# A nanobody against an AraC family regulator

The target is an AraC family transcriptional regulator from a Gemmatimonadota bacterium.

Target sequence: MSFTEAINFFLAACPGPSMAQAGLHVAALQAVKGIPGLDPKGSVTPERGESDAGSYLWSARQIGDRLNSSAEYLTRTAGKHGYSFARALRWIRFLHAMALLAEGCRVETVAYRLGFSDIAGWSRFTKRLVGRSPRQLPKVPLEIWIRKAVDDVFFGVPASREPRDRGTKVRK

Starting nanobody, numbered sequentially along the chain: QVQLQESGGGLVQAGGSLRLSCAASGNVSSIYSMGWYRQAPGKEREFVAGINSRRTNYADSVKGRFTISRDNAKNTVYLQMNSLKPEDTAVYYCAALSLREYRLYWGQGTQVTVSS

In silico complex, binder last:
Amino acid sequence: MSFTEAINFFLAACPGPSMAQAGLHVAALQAVKGIPGLDPKGSVTPERGESDAGSYLWSARQIGDRLNSSAEYLTRTAGKHGYSFARALRWIRFLHAMALLAEGCRVETVAYRLGFSDIAGWSRFTKRLVGRSPRQLPKVPLEIWIRKAVDDVFFGVPASREPRDRGTKVRK
Amino acid sequence: QVQLQESGGGLVQAGGSLRLSCAASGNVSSIYSMGWYRQAPGKEREFVAGINSRRTNYADSVKGRFTISRDNAKNTVYLQMNSLKPEDTAVYYCAALSLREYRLYWGQGTQVTVSS
Repeated sequence: MSFTEAINFFLAACPGPSMAQAGLHVAALQAVKGIPGLDPKGSVTPERGESDAGSYLWSARQIGDRLNSSAEYLTRTAGKHGYSFARALRWIRFLHAMALLAEGCRVETVAYRLGFSDIAGWSRFTKRLVGRSPRQLPKVPLEIWIRKAVDDVFFGVPASREPRDRGTKVRK
Repeated sequence: QVQLQESGGGLVQAGGSLRLSCAASGNVSSIYSMGWYRQAPGKEREFVAGINSRRTNYADSVKGRFTISRDNAKNTVYLQMNSLKPEDTAVYYCAALSLREYRLYWGQGTQVTVSS
């Protein structure tokens, strides 16, 4: 499963048409921007300080403003469709981070592209969402992250509280 | 590759009960979660209830009145609707999310009409 397929699938799982779905599309387009395999004209920039980093929209308020709407309307509309708008945004942002890491970006570059001022912000975001710092993230298939996103966004099962590894234990 | 067939819709008086069924066929082993949505005339489709192996979730407007359940042996989900109100009148759609096929499947819908 490619990153583009994962994002498109996650958007399709969030029913529409609605203003909330339009807002998630804004976030999704950001998530693929600048990734070579996903954006033919873009590339992942290793340097910080480019004006593009300050233009990312990762909050319901920012997306609401972009759409001439409000954070409250986006949140309420998503709720009517069975999902949390804020949680969906966090997962799109996280999947973008996973794509950047898969392309070999350094942790500092990932934090910058996600709109954090430093690695500490990226670390707090990641810990809140999946219970681990960026350096502790397991290398798992993208499908695992999509399953966790669906559980969190639609069923309120936070990925940060899921058991890590139960393994098969021989009973004795 | 997954097909969904709803049944159990019909006309019922306010305060009554109705049970909807959604039978899944085809590549049913790929289904991760299932749920119910509804759409009243002139309104957007809205979430009613969802179920996966770990949890259920309900829209606030139906909590305490509706119960989603699952029979894995029959690949069927049910929506038990109690204390029905005229506002519950809608076409009810079954949905199934396949993580292996990366698709959201929809049934054709079943009409529920709640009269005065």

Every structure and effect on binding here is a computed estimate, and none has been measured.

## The CDR2 and CDR3 loops

Scoring the nanobody mutant Gly50→Phe with Tyr102→Gly places its predicted binding far below that of the starting design, our first template. The mutant cannot be positioned reliably on the target. In the template, Gly50 just grazes the target's Phe155, while Tyr102 lies against Met1, Phe9 and Glu143 and hydrogen-bonds to the last. Losing that tyrosine could be costly, as could forcing a ring into a glycine's space, but the pair cannot be separated.

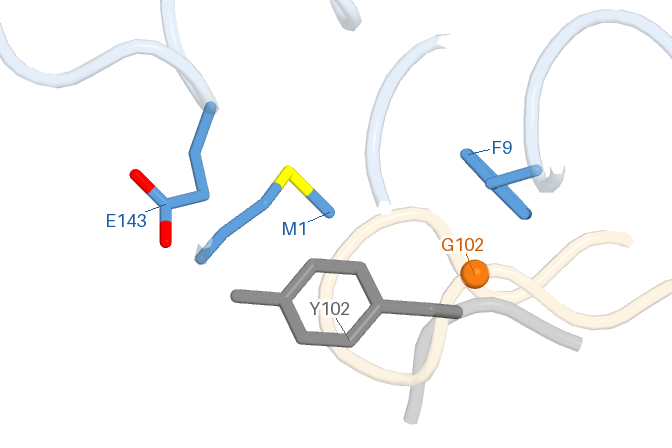
Tyr102→Gly laid onto the template's pose by target Met1, Phe9 and Glu143, with the old side chain gray, the new one orange and the target blue. Each close-up shows one of several predicted models, with close polar atoms joined by dashes; a bond that most other predictions lack is treated as absent in the text.

If the binder is edited by Arg54→Leu and Leu97→Trp, it is expected to bind far less strongly. No dependable binding mode emerges. Arg54 in CDR2 forms a salt bridge with the target's Glu162, which leucine cannot keep. Leu97 in CDR3 nestles among the target's helical Phe9, Ala13 and Val150, where tryptophan may be too large.

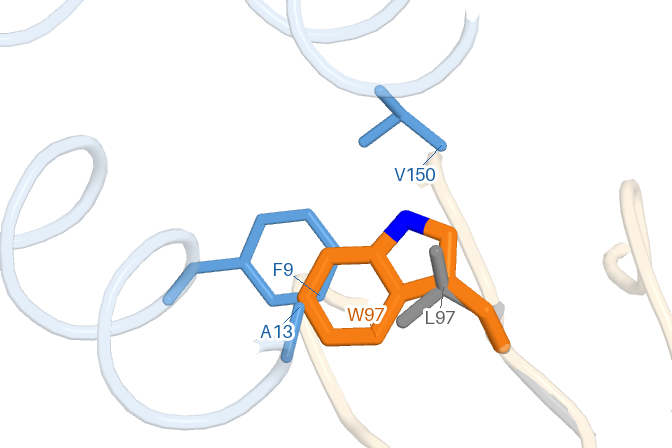
Leu97→Trp laid onto the template's pose, with target Phe9, Ala13 and Val150.

## CDR2 and the target's Phe155

The Arg55→Ser and Thr56→Asn replacements sharply reduce predicted affinity, leaving the placement uncertain. The template's Arg55 rests on the target's Phe155 and Val157 and hydrogen-bonds to the backbone of Phe155 and Gly156, whereas Thr56 only brushes Phe155. Serine lacks arginine's reach, a plausible cause, although the two replacements are only seen together.

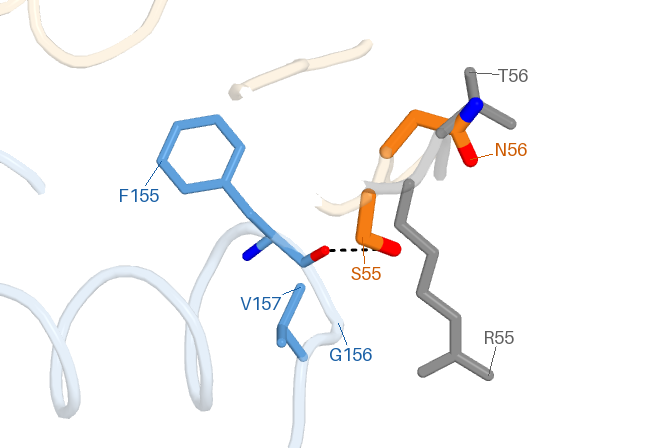
Arg55→Ser and Thr56→Asn, with target Phe155, Gly156 and Val157.

Grafting Gly50→Ile onto the template improves its modelled grip. Glycine has no side chain to offer the target's Phe155, and isoleucine brings a branched, nonpolar one up against the ring. Arg55 loses its hydrogen bonds to the target backbone, so the added hydrophobic contact apparently outweighs them. This mutant becomes the template.

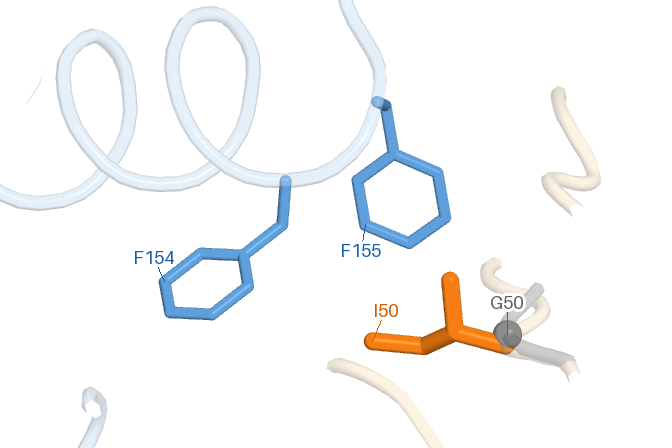
Gly50→Ile, with target Phe154 and Phe155.

## Around the target's Asp151

Scoring Tyr32→His in CDR1 puts it below the template in predicted binding. Tyrosine both hydrogen-bonds to the target's Asp151 and spreads across Arg147, Val150 and Asp151 on the same helix. The smaller histidine keeps the hydrogen bond but gives up the packing, suggesting that the bond alone is not enough.

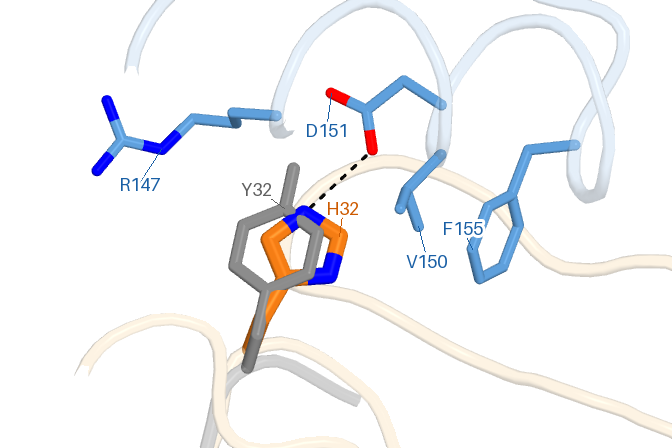
Tyr32→His, with target Arg147, Val150, Asp151 and Phe155.

Edited by Asn52→Tyr, the binder is predicted to hold the target much more weakly. Asn52 in CDR2 sits against the target's Phe155, and in the starting design it also hydrogen-bonds to Asp151. The tyrosine mutant has no trustworthy pose, perhaps because a large ring cannot fit where the compact amide does.

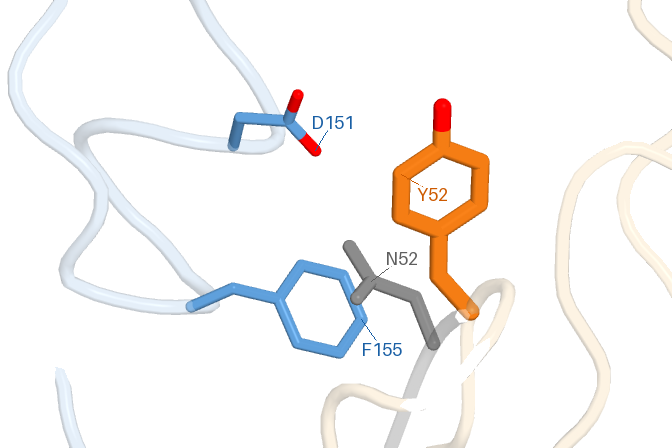
Asn52→Tyr, with target Asp151 and Phe155.

## Along the target's helices and adjoining loop

The Arg103→Glu and Leu104→Phe replacements in CDR3 lower computed affinity. Arg103 only skims the target's Phe9, and glutamate finds no lasting partner. Phe104 settles onto Ala13, where leucine has just a light touch on Ala12 and Ala13. These contacts do not explain the loss. The charge reversal or the ring's fit could be responsible.

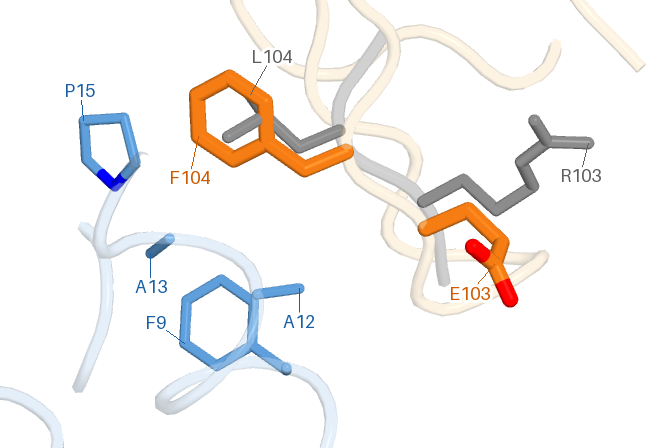
Arg103→Glu and Leu104→Phe, with target Phe9, Ala12, Ala13 and Pro15.

Grafting Ser98→Lys into CDR3 greatly loosens the predicted grip. Both side chains make only glancing contact with the target's Phe9, and the binder's Arg100 even gains a contact with Glu143. The interface offers no clear explanation, though a long, charged side chain might disturb the loop's shape.

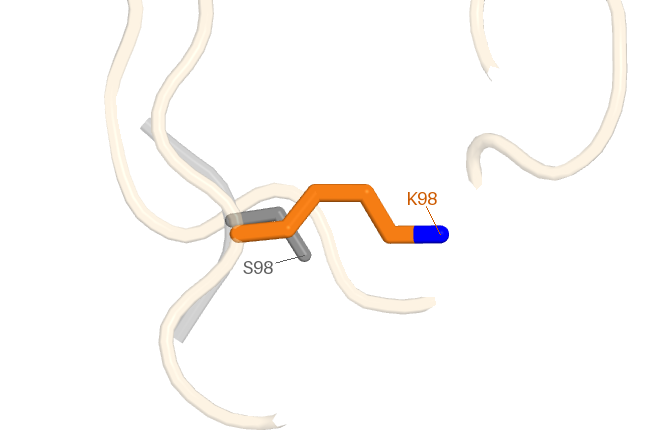
Ser98→Lys, with no target residue near enough to draw.

Scoring Tyr32→Gln places its expected binding below the template's. Glutamine hardly reaches the target's Arg147, Val150 and Asp151, and the hydrogen bond is gone. Contacts gained elsewhere, Arg55 with the target's Phe155 and Tyr102 with its Glu5, do not compensate. Together with histidine, this suggests that the helix suits tyrosine's broad ring and the hydroxyl at its tip.

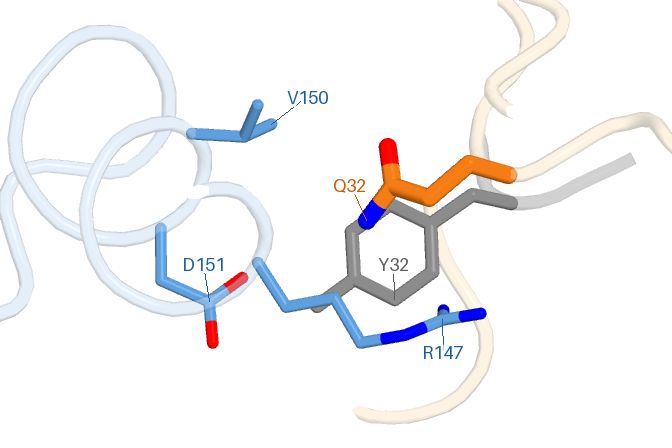
Tyr32→Gln, with target Arg147, Val150 and Asp151.

If the binder carries Arg103→Gly, it is predicted to bind about as strongly. Either residue is at the very edge of contact with the target's Phe9, so the arginine side chain seems dispensable. The template stays as it is.

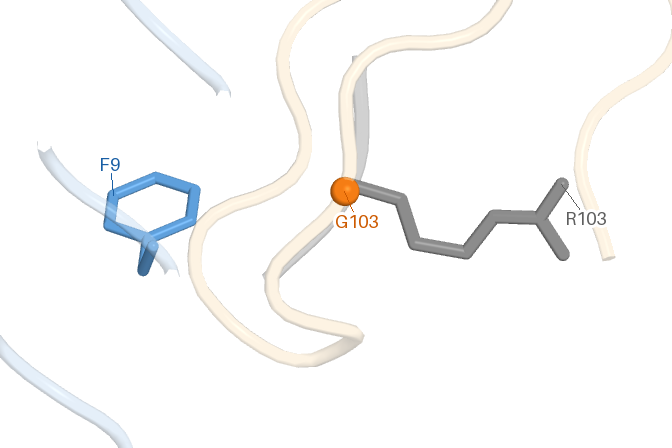
Arg103→Gly, with target Phe9.

The Asn52→Asp and Thr56→Ile replacements cut predicted affinity steeply, and no reliable complex emerges. In the template both residues face the target's Phe155, Thr56 only faintly. Aspartate keeps asparagine's size but brings a negative charge near the target's Asp151 and cannot normally donate a hydrogen bond to it. Repulsion is a reasonable guess, though Ile56 may share the blame.

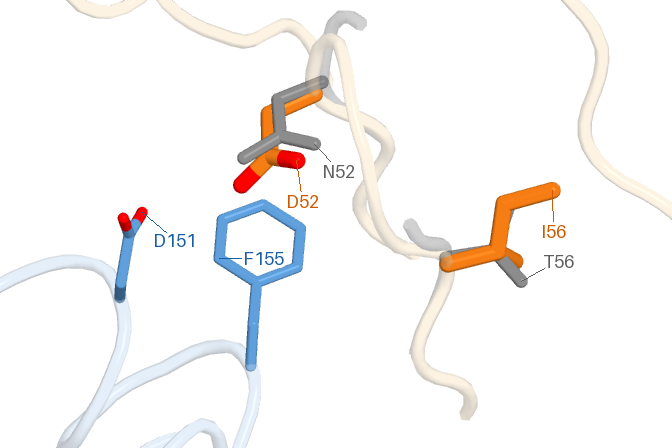
Asn52→Asp and Thr56→Ile laid onto the template's pose, with target Asp151 and Phe155.

## CDR3 and the surface around Phe9

Grafting Leu99→Phe and Tyr102→Arg onto the template tightens its computed grip. Leu99 touches the target's Phe9 and Arg147, and phenylalanine extends that contact to Ile146 and Val150. Arg102 keeps the tyrosine's contacts with Met1 and Phe9, and trades a hydrogen bond to Glu143 for salt bridges with both Glu5 and Glu143. A fuller hydrophobic patch and complementary charge could each help, so the credit goes to the pair. Both are carried forward.

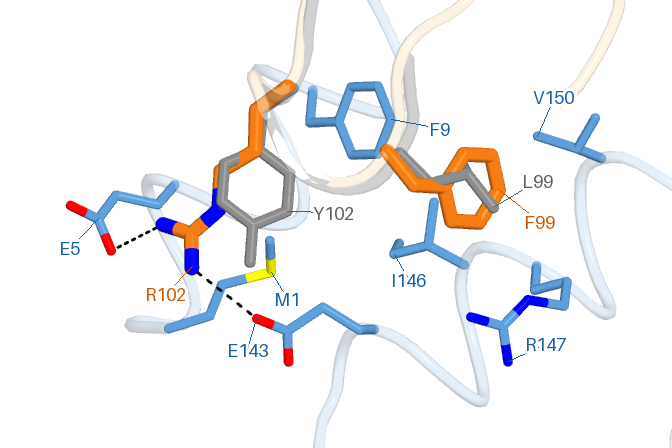
Leu99→Phe and Tyr102→Arg, with target Met1, Glu5, Phe9, Glu143, Ile146, Arg147 and Val150.

Scoring Leu104→Trp ranks it above the template in predicted binding. Leucine here leans on the target's Pro15. Tryptophan instead spans Ala13 and Phe154 and hydrogen-bonds to the Ala13 backbone, which its ring NH allows and neither leucine nor phenylalanine could do with its side chain.

Elsewhere, Asn52 regains its bond to the target's Asp151, while Ser33, Tyr37 and Leu97 lose contact with Phe155, Pro15 and Phe9, respectively. The broad, anchored ring seems worth that exchange, and Trp104 joins the template.

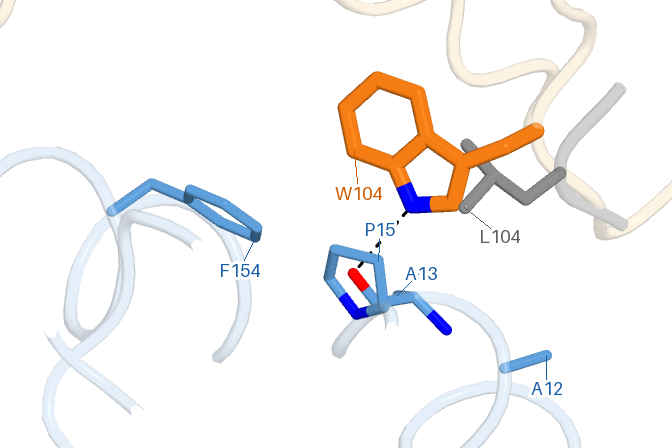
Leu104→Trp, with target Ala12, Ala13, Pro15 and Phe154.

## The CDR2 rim and the hydrophobic center

With Arg54→Gly and Phe99→Ile, the binder is expected to bind less strongly. In this template Arg54 merely brushes the target's Val170, and glycine makes no stable contact. Ile99 keeps the target's Phe9 and Arg147 but no longer reaches Ile146 or Val150. A new salt bridge from Arg55 to Asp151, and restored contacts of Tyr37 with Pro15 and Leu97 with Phe9, do not make up the difference. The lost ring is the likelier cause, though glycine might also loosen CDR2.

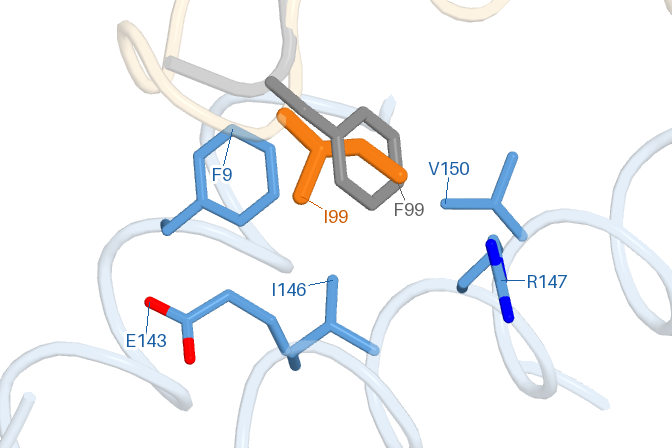
Phe99→Ile, with target Phe9, Glu143, Ile146, Arg147 and Val150.

The Arg54→Met replacement is roughly neutral for predicted affinity. Methionine drops the faint contact with the target's Val170 and forms no steady one of its own. The arginine's charge therefore seems to matter little in this template, which is kept unchanged.

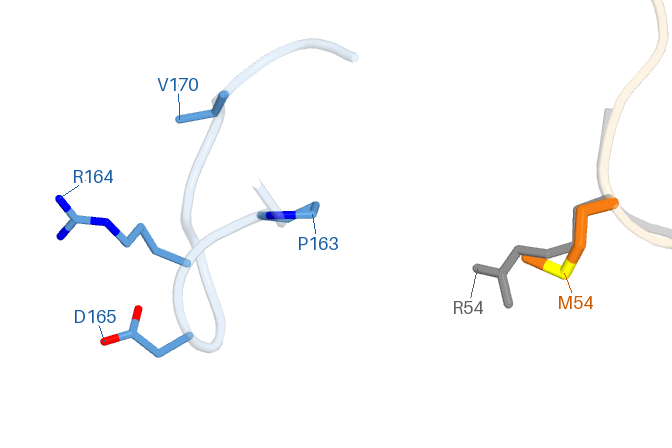
Arg54→Met, with target Pro163, Arg164, Asp165 and Val170.

Grafting Ile50→Arg and Phe99→His onto the template severely weakens its modelled grip. Ile50 lies against the target's Phe154 and Phe155. Arginine keeps the Phe155 contact and hydrogen-bonds to the backbone of His81, Gly82 and Phe154, while His99 retains only Phe9 from phenylalanine's patch.

The binder also shifts position. Trp104 gains a bond to the target's Ala12 backbone but leaves Phe154, Tyr32 leaves Arg147, and Tyr37 loses its bond to the His81 backbone. The new hydrogen bonds appear a poor trade for the hydrophobic packing, although neither replacement is tested alone.

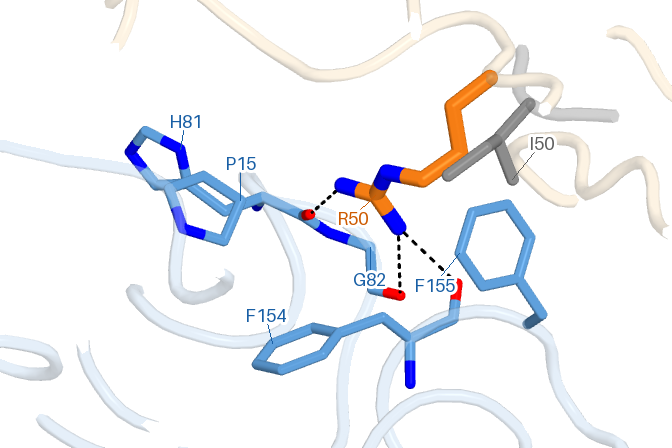
Ile50→Arg, with target Pro15, His81, Gly82, Phe154 and Phe155.

Scoring Leu97→Phe leaves predicted binding about level with the template. Leucine touches the target's Ala13 and Val150, and phenylalanine touches Ala13 and Phe9. Trp104 picks up Pro15, but Tyr32, Arg55 and Phe99 lose Arg147, Val157 and Ile146, respectively. The larger ring seems only to redistribute contacts, and Leu97 stays.

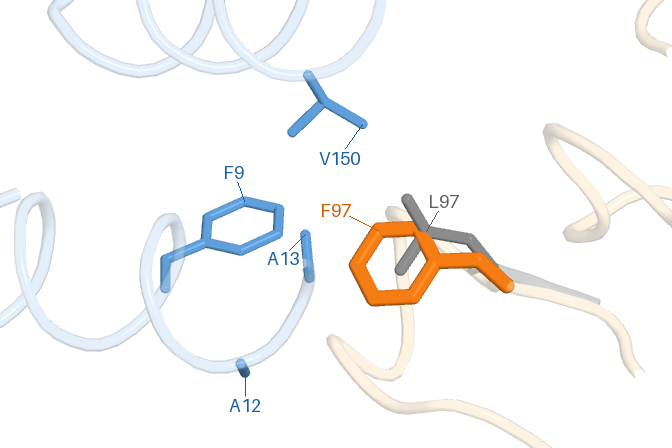
Leu97→Phe, with target Phe9, Ala12, Ala13 and Val150.

## The complete interface

The best design carries Gly50→Ile, Leu99→Phe, Tyr102→Arg and Leu104→Trp. It is predicted to bind far better than the starting nanobody, and its interface is modelled with confidence.

Final sequence: QVQLQESGGGLVQAGGSLRLSCAASGNVSSIYSMGWYRQAPGKEREFVAIINSRRTNYADSVKGRFTISRDNAKNTVYLQMNSLKPEDTAVYYCAALSFRERRWYWGQGTQVTVSS

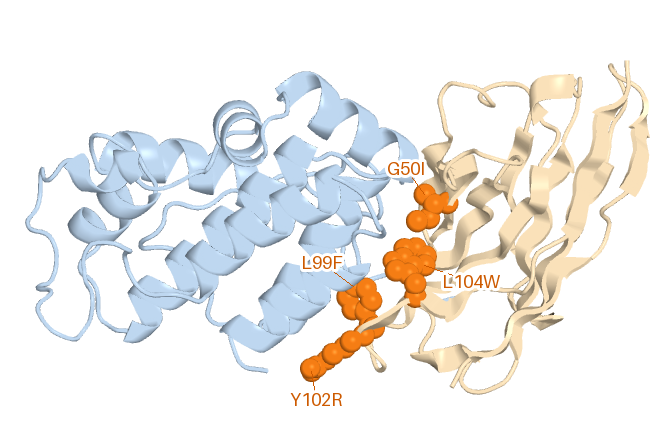
The final complex, with the target pale blue, the binder pale orange and the side chains that differ from the start as orange spheres.

## What this target wants from a binder

The predictions favor close hydrophobic coverage of two neighboring parts of the target. At Phe154 and Phe155, they favor a branched, nonpolar side chain at binder position 50. On the helices bearing Phe9, Ala13, Ile146 and Val150, they favor phenylalanine at binder position 99 and leucine or phenylalanine at 97. Trp104 links the two areas and hydrogen-bonds to the target backbone.

Around that core, the favored binder keeps Tyr32 and the small, neutral Asn52 as hydrogen-bond partners for the target's Asp151. Arg55 lies along the target's Phe155 and Val157, and Asn57 bonds to the Phe154 backbone. Arg102, adopted together with Phe99, covers the target's Met1 and Phe9, although its salt bridges are not evident in the final model. The framework's Tyr37 and Phe47, never varied here, hold the target's Lys80 to Gly82 stretch.

The predictions argue against histidine or glutamine at binder position 32, tyrosine at 52 and lysine at 98. With less certainty, because they come in pairs, they also disfavor phenylalanine or arginine at 50, aspartate at 52, serine at 55, tryptophan at 97, smaller side chains at 99 and glycine at 102. The binder's rim appears more forgiving, accepting methionine at 54 or glycine at 103 with little predicted change.